Side-chain requirements of an antibody Fv directed at a Mut7-C domain-containing protein

The target, a ubiquitin Mut7-C domain-containing protein from an unclassified Halodesulfovibrio, has the sequence: MPVTITCKGLPSWPKEPVTIIIEQGWTIAETLELAGITKKKHGIMAIVNGKLCLLSTQLNSHDNLTIYPRMGGG

The starting Fv is: VH: EVQLVESGGGLVQPGGSLRLSCATSGFTSSLGLLSWVRQAPGKGLVWIGEVNILLGVINYTPSLKDQFTISRDNAKNTLYLQMNSLRAEDTAVYYCTREEKGLRDGEIQTTAYWGQGTLVTVSS VL: DIQMTQSPSSLSASVGDRVTITCRASQDISNYLNWYQQKPGKAPKLLIYYADKLESGVPSRFSGSGSGTDFTFTISSLQPEDIATYYCQQSSDYPYTFGQGTKLEIK

Here is the predicted structure of the unmutated complex.
């Protein structure tokens, strides 16, 4: 199940969108860790298909995930 | 079958340069890390750096970054370590390692693969 | 850099003994802690990841515990083939540092 991840707001994050193949049941947090983008479970603002989502939200095939830092997260 | 085979080690004079290769095969996942780790004779393990297979992002031990460069040739499935300005303290076995991650039963699982290592001796 | 301190640096034990090795991190690493076994003349082998999860094929006599800064590795009943040096490694923040190692010998 392909998902496109766009990362914004930190120079250490990928500059280009990344496509990752996920399996059913993967959350945003797990997908970010498995991709090697971040291990943080807090302090990340996640937008899936234009909607703000919790990092515990499960992703679906062809979802567009965009992440931003939330400042002071932990 | 998964394999990691290091090559390019040998004797080099202080101040010299050497490029190590790690040929990889048998991997089916695009997720994970390819890394270099060294071990001086009779000493512990030292992480040098890694490349993220999916992202292509490279991270280093900061004190080694000016001396060592990691690169990858995806067409050849080969990881490289360029070592410059070598000193006696760089004498070590250099290991290539791969870490793969997956999700099973709601948990992230890790599998690690290590090559046999290649010896670099820096001596006059 | 996160410093990883192992204790003891070496130990000697009899077959069947319970062996415990500890690892302390200089800052909170959550559960991002690996344990490696290295037999003489061989590459390291991952035994435990995420502090307490066994890699596939690792015997159940090996276990790990801990989170935050204090971690423990245990061999419940030492076997002759367990002669090795054991390393902890943190994978929370770059650079991914190893402990100095614990050399385990059989009496």
């Amino acid at each position: 199940m392909p998902v496109t991840i766009t990362c914004k707001g930190l120079p250490s994050w990928p500059k280009e969108p990344v496509t990752i193949i996920i399996e059913q049941g993967w959350t945003i947090a797990e997908t970010l860790e498995l991709a090697g983008i971040t291990k943080k479970k807090h302090g990340i603002m996640a937008i899936v298909n234009g909607k703000l989502c919790l990092l515990s939200t499960q992703l679906n095939s062809h979802d567009n995930l965009t992440i931003y830092p939330r400042m002071g997260g932990g | 079958e998964v394999q990691l085979v290091e090559s390019g080690g040998g004797l080099v004079q202080p101040g010299g340069s050497l490029r190590l290769s790690c040929a990889t095969s048998g991997f089916t996942s695009s997720l994970g890390l390819l890394s270099w780790v060294r071990q001086a004779p009779g000493k512990g393990l030292v992480w040098i750096g890694e490349v993220n297979i999916l992202l292509g992002v490279i991270n280093y031990t900061p004190s080694l970054k000016d001396q060592f460069t990691i690169s990858r040739d995806n067409a050849k499935n080969t990881l490289y370590l360029q070592m410059n300005s070598l000193r006696a303290e760089d004498t070590a076995v250099y290991y290539c390692t791969r870490e793969e991650k997956g999700l099973r039963d709601g948990e992230i699982q890790t599998t690690a693969y290590w090559g046999q290592g290649t010896l670099v001796t820096v001596s006059s | 850099d996160i410093q990883m301190t192992q204790s003891p640096s070496s130990l000697s034990a009899s077959v069947g003994d319970r062996v415990t090795i500890t690892c302390r991190a200089s800052q909170d690493i959550s559960n991002y802690l690996n344990w490696y076994q290295q037999k003489p003349g061989k590459a390291p082998k991952l035994l435990i990841y995420y502090a307490d999860k066994l890699e596939s094929g690792v015997p159940s006599r090996f276990s790990g515990s801990g989170s935050g800064t204090d971690f423990t590795f245990t061999i419940s009943s030492l076997q002759p083939e367990d002669i090795a040096t054991y390393y902890c490694q943190q994978s929370s923040d770059y650079p991914y540092t190893f402990g100095q190692g614990t050399k385990l010998e059989i009496k």

Numbering is sequential along each chain. Binder residues carry H: (heavy) or L: (light), and target residues have no prefix. All structures and effects on binding are computational judgements about a predicted interface, not measurements.

The site combines a hydrophobic patch with charged residues. Initially, H:Leu31, H:Leu54 and H:Leu55 together cover Pro14, Val18, Ile20, Ala35 and Ile37, while H:Asn52 hydrogen-bonds to the Ala35 backbone. H:Leu103 and H:Ile108 lie against Trp26 and the helical residues Glu30, Glu33 and Leu34. L:Tyr50 hydrogen-bonds to Glu33, and L:Tyr32 and L:Ser91 meet Lys39. Each candidate is built on, and compared with, the best design so far, called the baseline.

(1) Introduced into the binder, H:L31T and H:L103R give a predicted affinity that is roughly conserved. In CDR-H3, arginine still rests on Trp26 and Glu30 and adds a salt bridge to the latter, while the CDR-H1 threonine reaches Leu34 as well as Ile20. These gains may be offset as H:Ile108 leaves Glu33 and Leu34 and L:Ser91 releases Lys39. The baseline stands.

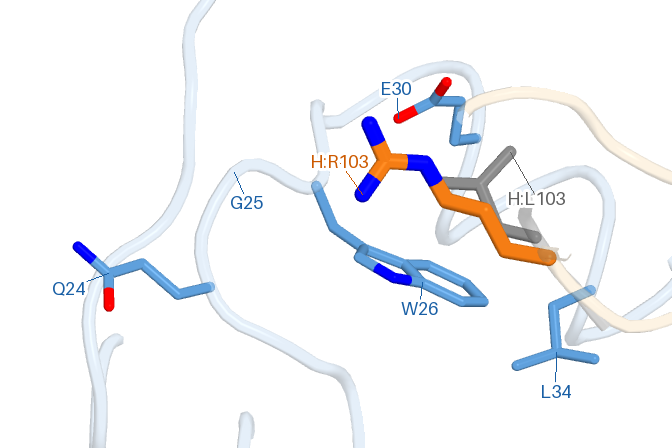
H:L103R is shown near Trp26, Glu30 and Leu34, with the old side chain gray, the new one orange and target residues blue. Only one of the repeated predictions is pictured each time, with dashes for its possible hydrogen bonds; a bond that most other predictions lack is treated as absent in the text.

(2) The expectation is that H:N52K, H:K101I and H:I108R weaken binding greatly. The complex cannot be modelled reliably, so the new contacts are unknown. Long cationic side chains may fit poorly where asparagine bonded to the Ala35 backbone and isoleucine lay along the helix. The changes are discarded.

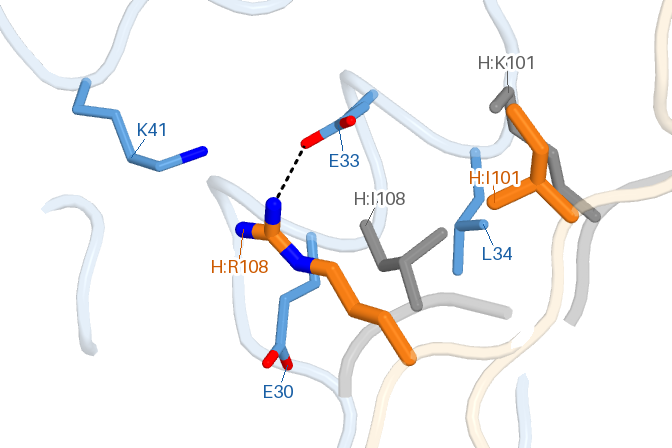
H:I108R and H:K101I are shown with Glu30, Glu33 and Leu34.

(3) In this binder, H:L54V, H:L55I and H:G106A are predicted to reduce binding and are not kept. Where H:Leu54 in CDR-H2 covered Val18, Ile20 and Ala35, valine only grazes Ile20, suggesting that it is too short. The other changed positions keep their contacts, but H:Leu31 loses Ile20 and L:Tyr50 its bond to Glu33.

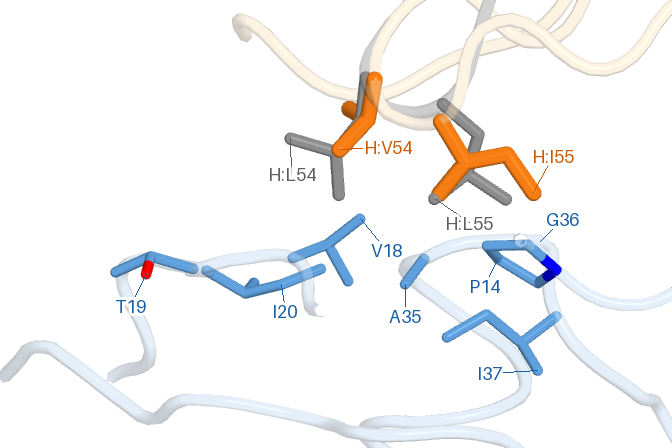
H:L55I and H:L54V are shown with Pro14, Val18, Ile20, Ala35 and Ile37.

(4) Together, H:L31N, H:K101W and L:Y32D give a computed affinity that is compromised. Tryptophan settles against Leu34 and Gly36, but H:Asn31 gives up Ile20, and Lys39 loses both the CDR-L1 tyrosine ring and its bond to L:Ser91. The aspartate, despite its complementary charge, finds no stable partner. The baseline is retained.

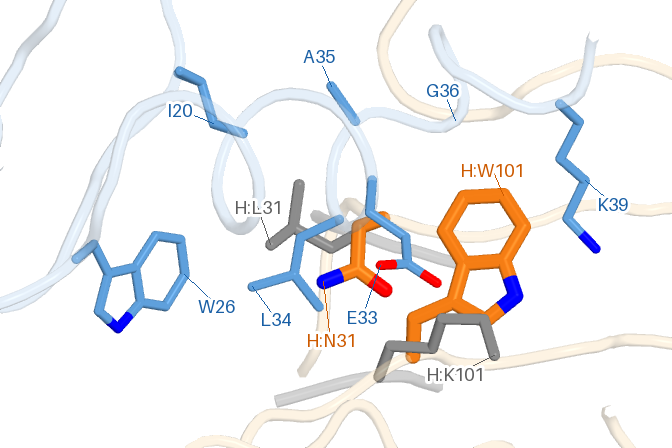
H:K101W and H:L31N are shown with Ile20, Leu34 and Gly36.

(5) The prediction is that L:Y50N and L:S91T strengthen binding, and this candidate becomes the baseline. Asparagine in CDR-L2 forfeits the hydrogen bond to Glu33, while threonine in CDR-L3 keeps the backbone bond that serine made to Lys39. These contacts do not explain the improvement.

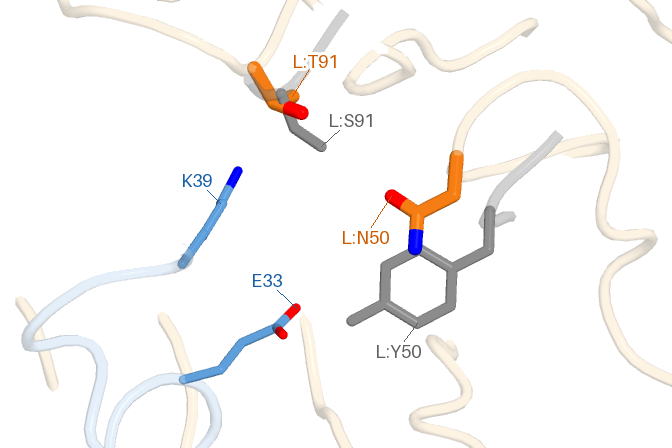
L:S91T and L:Y50N are shown with Glu33 and Lys39.

(6) In this background, H:G102Y, H:E107T and L:Y32K do not appreciably alter predicted binding. H:Tyr102 only brushes Leu34, as glycine did, and H:Thr107 remains unengaged. L:Lys32 lacks the tyrosine's contact with Lys39, and the L:Thr91 bond also disappears, so neither interaction seems indispensable here. The baseline stays.

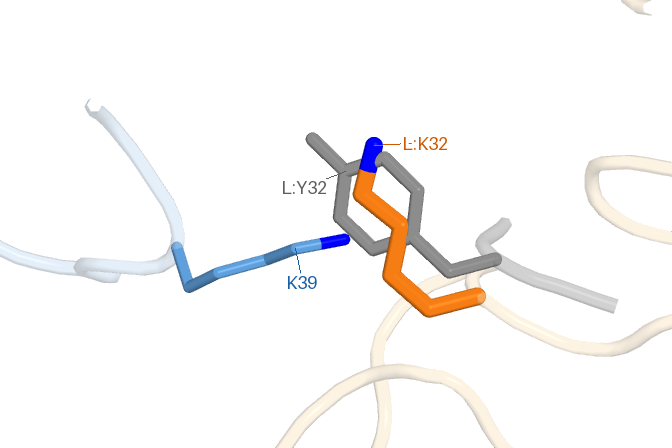
L:Y32K is shown with Lys39.

(7) Introduced together, H:L31G, H:K101M and H:L103Y give a predicted affinity that is severely compromised, and they are dropped. No dependable binding geometry emerges. Methionine removes a positive charge close to Lys39, but any benefit may be outweighed by replacing the leucines that covered Ile20, Trp26 and Glu30.

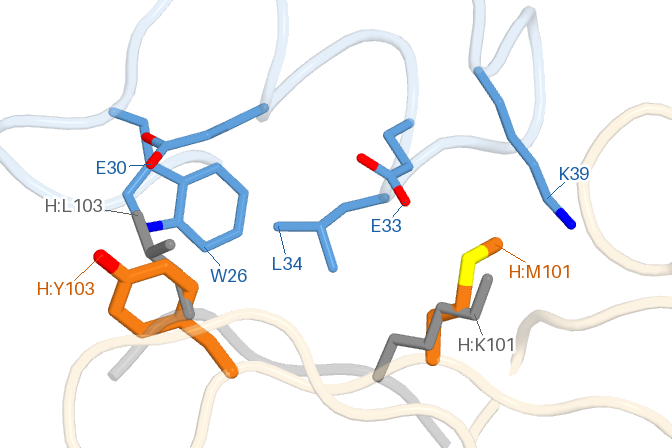
H:L103Y and H:K101M are shown with Trp26, Glu30 and Lys39.

(8) The changes H:L31N, H:L54I and H:I108N are expected to weaken binding sharply. The Fv's placement becomes uncertain, leaving only the old contacts as a guide. Asparagines replace nonpolar residues that lay on Ile20 and the helix, and a β-branched isoleucine may fit Ile20 and Ala35 less well than leucine. None is carried forward.

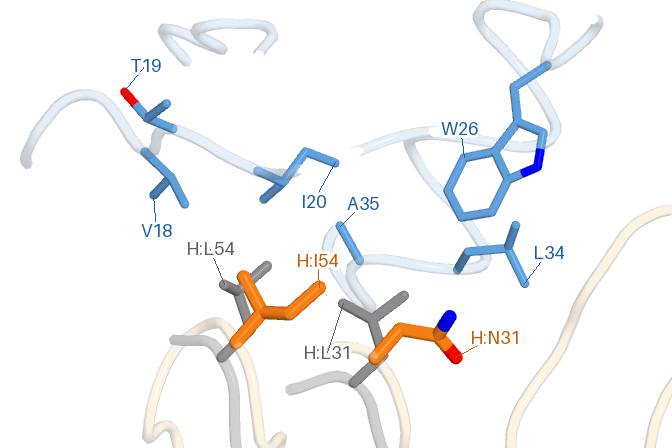
H:L54I and H:L31N are shown with Val18, Ile20, Leu34 and Ala35.

(9) In this binder, H:G56S, L:N50Y and L:Y96D boost modelled binding and enter the baseline. L:Asp96 forms a salt bridge with Lys39 where tyrosine had no lasting contact, and the restored L:Tyr50 again hydrogen-bonds to Glu33. L:Tyr32 switches from Lys39 to a bond with Glu33. H:Ser56 is itself unengaged, although neighbouring H:Val57 now meets Pro14, and Leu34 exchanges H:Ile108 for H:Leu31. Better pairing of the target's charges is a plausible cause, but no single change is isolated.

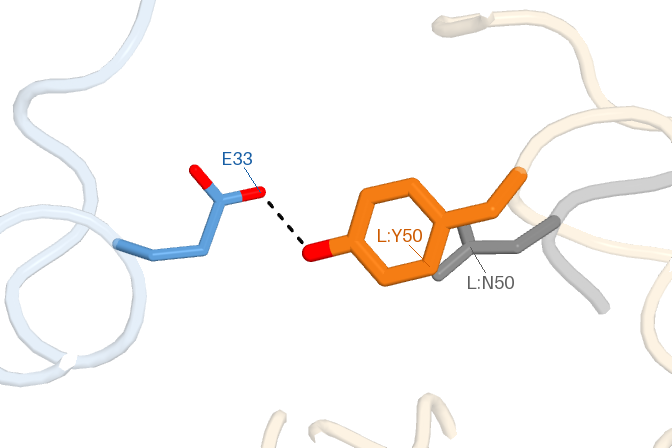
L:N50Y is shown with Glu33.

(10) Added to the baseline, H:L54R, H:L55F and H:G102Q give a predicted affinity that is improved, and all are adopted. Phenylalanine keeps leucine's contacts with Pro14, Val18 and Ile37 and extends to Ile5, Ile20 and Ala35. Arginine gives up Ile20 and Ala35 to lie on Val18 and hydrogen-bond to the Thr19 backbone. The pair appear complementary, with the ring filling the hydrophobic patch and arginine securing the strand. H:Val57 gains Trp13, H:Asn59 bonds to the Ser12 backbone, and H:Leu31 trades Ile20 and Leu34 for Ala35. H:Gln102 remains peripheral.

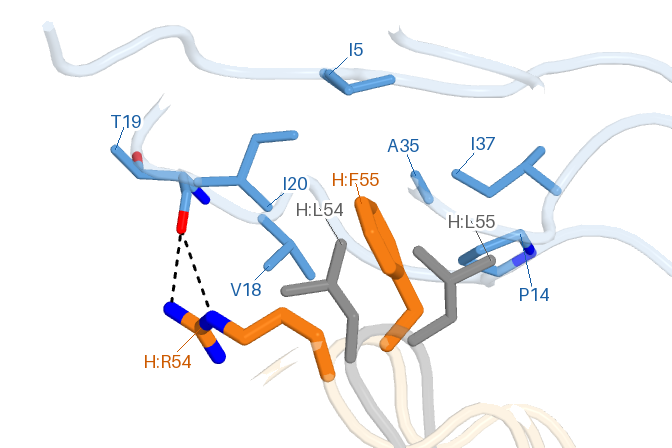
H:L55F and H:L54R are shown with Ile5, Pro14, Val18, Thr19, Ile20, Ala35 and Ile37.

(11) The expectation is that H:R54E, H:Q102V and L:Y94N weaken binding greatly. Glutamate loses Val18 and Thr19, perhaps because its side chain is shorter and cannot donate a hydrogen bond. H:Phe55 slips from Ile5 and Pro14, L:Asn94 retains Lys39 but not Ser12, and H:Val102 stays marginal. New salt bridges, H:Glu50 to Lys39 and H:Lys101 to Glu33, apparently fail to compensate. The baseline stands.

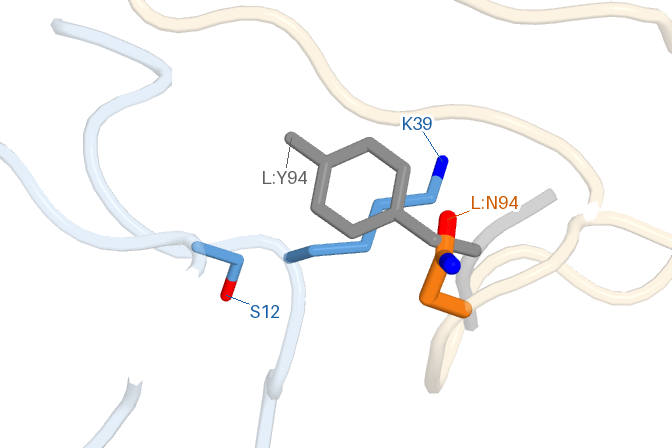
L:Y94N is shown with Ser12 and Lys39.

(12) In this Fv, L:Y50F, L:S92P and L:D93Y reduce predicted binding and are set aside. Phenylalanine still touches Glu33 but has no hydroxyl to bond with it. Proline, which constrains the backbone and lacks an amide hydrogen, loses the main-chain bond to Lys40. Tyrosine exchanges the Lys41 salt bridge for contact with Lys40, while L:Tyr32 loses packing against Glu33 and Lys40. These losses seem to outweigh the H:Glu50 and H:Lys101 salt bridges, which appear again.

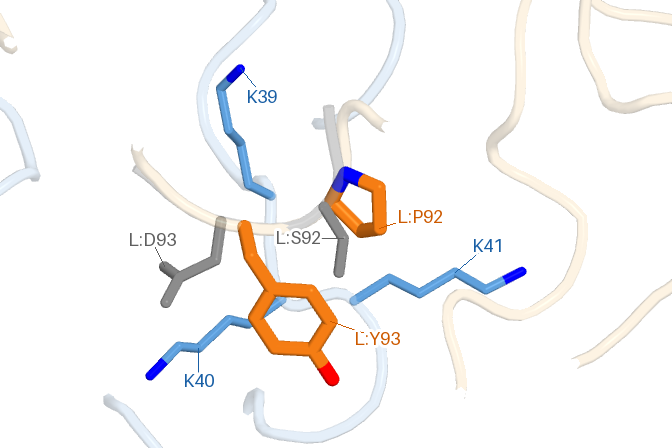
L:D93Y and L:S92P are shown with Lys39, Lys40 and Lys41.

(13) Introduced into the binder, H:K101I, H:L103Y and L:D93K give a computed affinity that is severely compromised. Without a trustworthy model of the complex, the explanation is tentative. Lysine turns the salt bridge with Lys41 into a likely repulsion, and the CDR-H3 changes may disturb packing on Trp26 and the helix. The candidate is discarded.

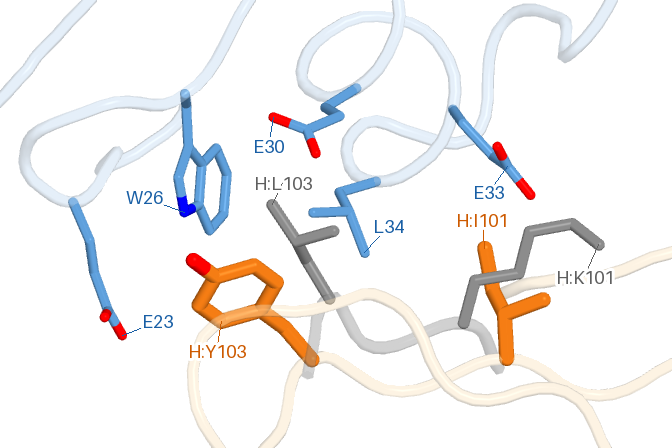
H:L103Y and H:K101I are shown with Trp26, Glu30, Glu33 and Leu34.

(14) The prediction is that H:L31N, H:F55L and H:Q102R weaken binding, so the baseline holds. Leucine does not reach Ile5, Ile20 or Ala35, and H:Arg54 detaches from Val18 and Thr19, suggesting that the ring helps position its neighbour. H:Asn31 loses Ala35, while H:Arg102 only skims Leu34. Gains elsewhere, including the H:Glu50 salt bridge, appear insufficient.

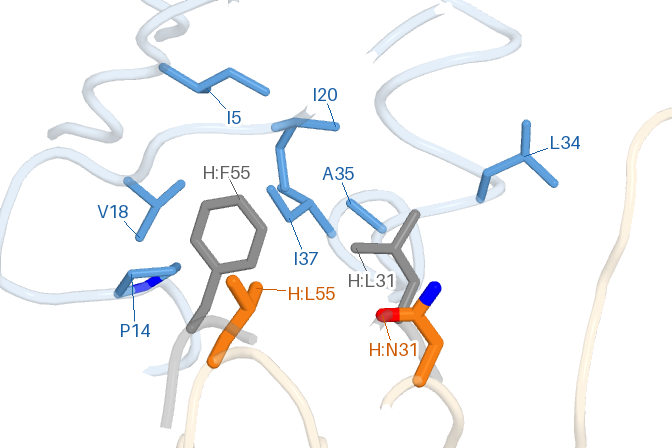
H:F55L and H:L31N are shown with Ile5, Pro14, Val18, Ile20 and Ala35.

(15) In this binder, H:R54G, H:N59F and L:S92G are predicted to reduce binding and are not retained. H:Gly54 loses the Thr19 bond and most contact with Val18. H:Phe59 touches Ser12 without bonding to it, and L:Tyr94 leaves that serine. Because L:Gly92 preserves the main-chain bond to Lys40, the heavy-chain changes are the likelier cause.

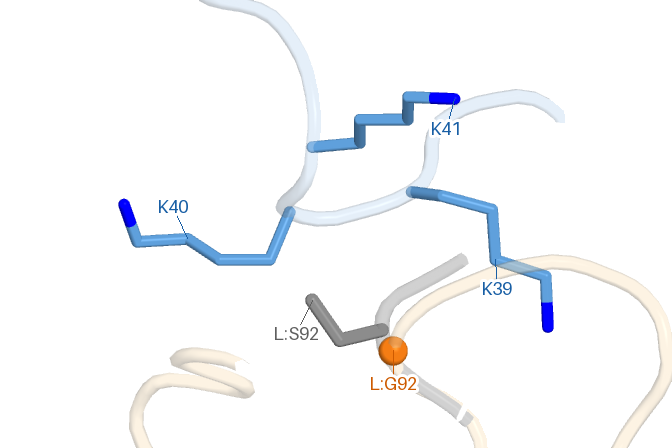
L:S92G is shown with Lys39, Lys40 and Lys41.

The best design overall is candidate 10, predicted to bind far better than the starting Fv and with a confidently modelled interface. It carries H:L54R, H:L55F, H:G56S, H:G102Q, L:S91T and L:Y96D, and its sequence is: VH: EVQLVESGGGLVQPGGSLRLSCATSGFTSSLGLLSWVRQAPGKGLVWIGEVNIRFSVINYTPSLKDQFTISRDNAKNTLYLQMNSLRAEDTAVYYCTREEKQLRDGEIQTTAYWGQGTLVTVSS VL: DIQMTQSPSSLSASVGDRVTITCRASQDISNYLNWYQQKPGKAPKLLIYYADKLESGVPSRFSGSGSGTDFTFTISSLQPEDIATYYCQQTSDYPDTFGQGTKLEIK

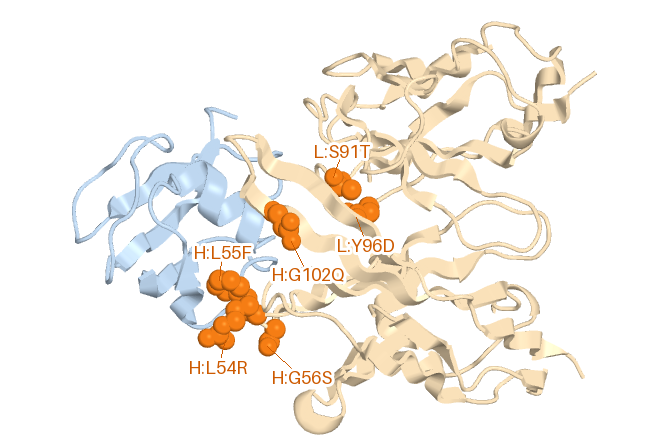
The final complex is shown with the target pale blue, the binder pale orange and side chains that differ from the start as orange spheres.

Because the changes come in groups, preferences at individual positions remain inferences. The predictions favor an aromatic ring, H:Phe55, on the hydrophobic patch, with H:Val57 against Trp13 and Pro14. Around them they favor side chains that hydrogen-bond to the target's backbone: H:Asn52 to Ala35, H:Arg54 to Thr19 and H:Asn59 to Ser12. Trp26 and the helix suit the aliphatic surfaces of H:Leu31, H:Lys101, H:Leu103 and H:Ile108, although H:Thr31 and H:Arg103 are tolerated together. In the light chain, the favored arrangement directs the tyrosines L:Tyr32 and L:Tyr50 at Glu33, and meets the lysine-rich loop with the acids L:Asp93 and L:Asp96, the ring of L:Tyr94 and backbone bonds from L:Thr91 and L:Ser92.

The predictions disfavor combinations that place glycine, glutamate or a β-branched residue at H:54, asparagine or glycine at H:31, a hydrophobic residue at H:101, tyrosine at H:103, or a polar residue at H:108. They likewise argue against proline at L:92 and against removing or reversing the negative charge that faces Lys41.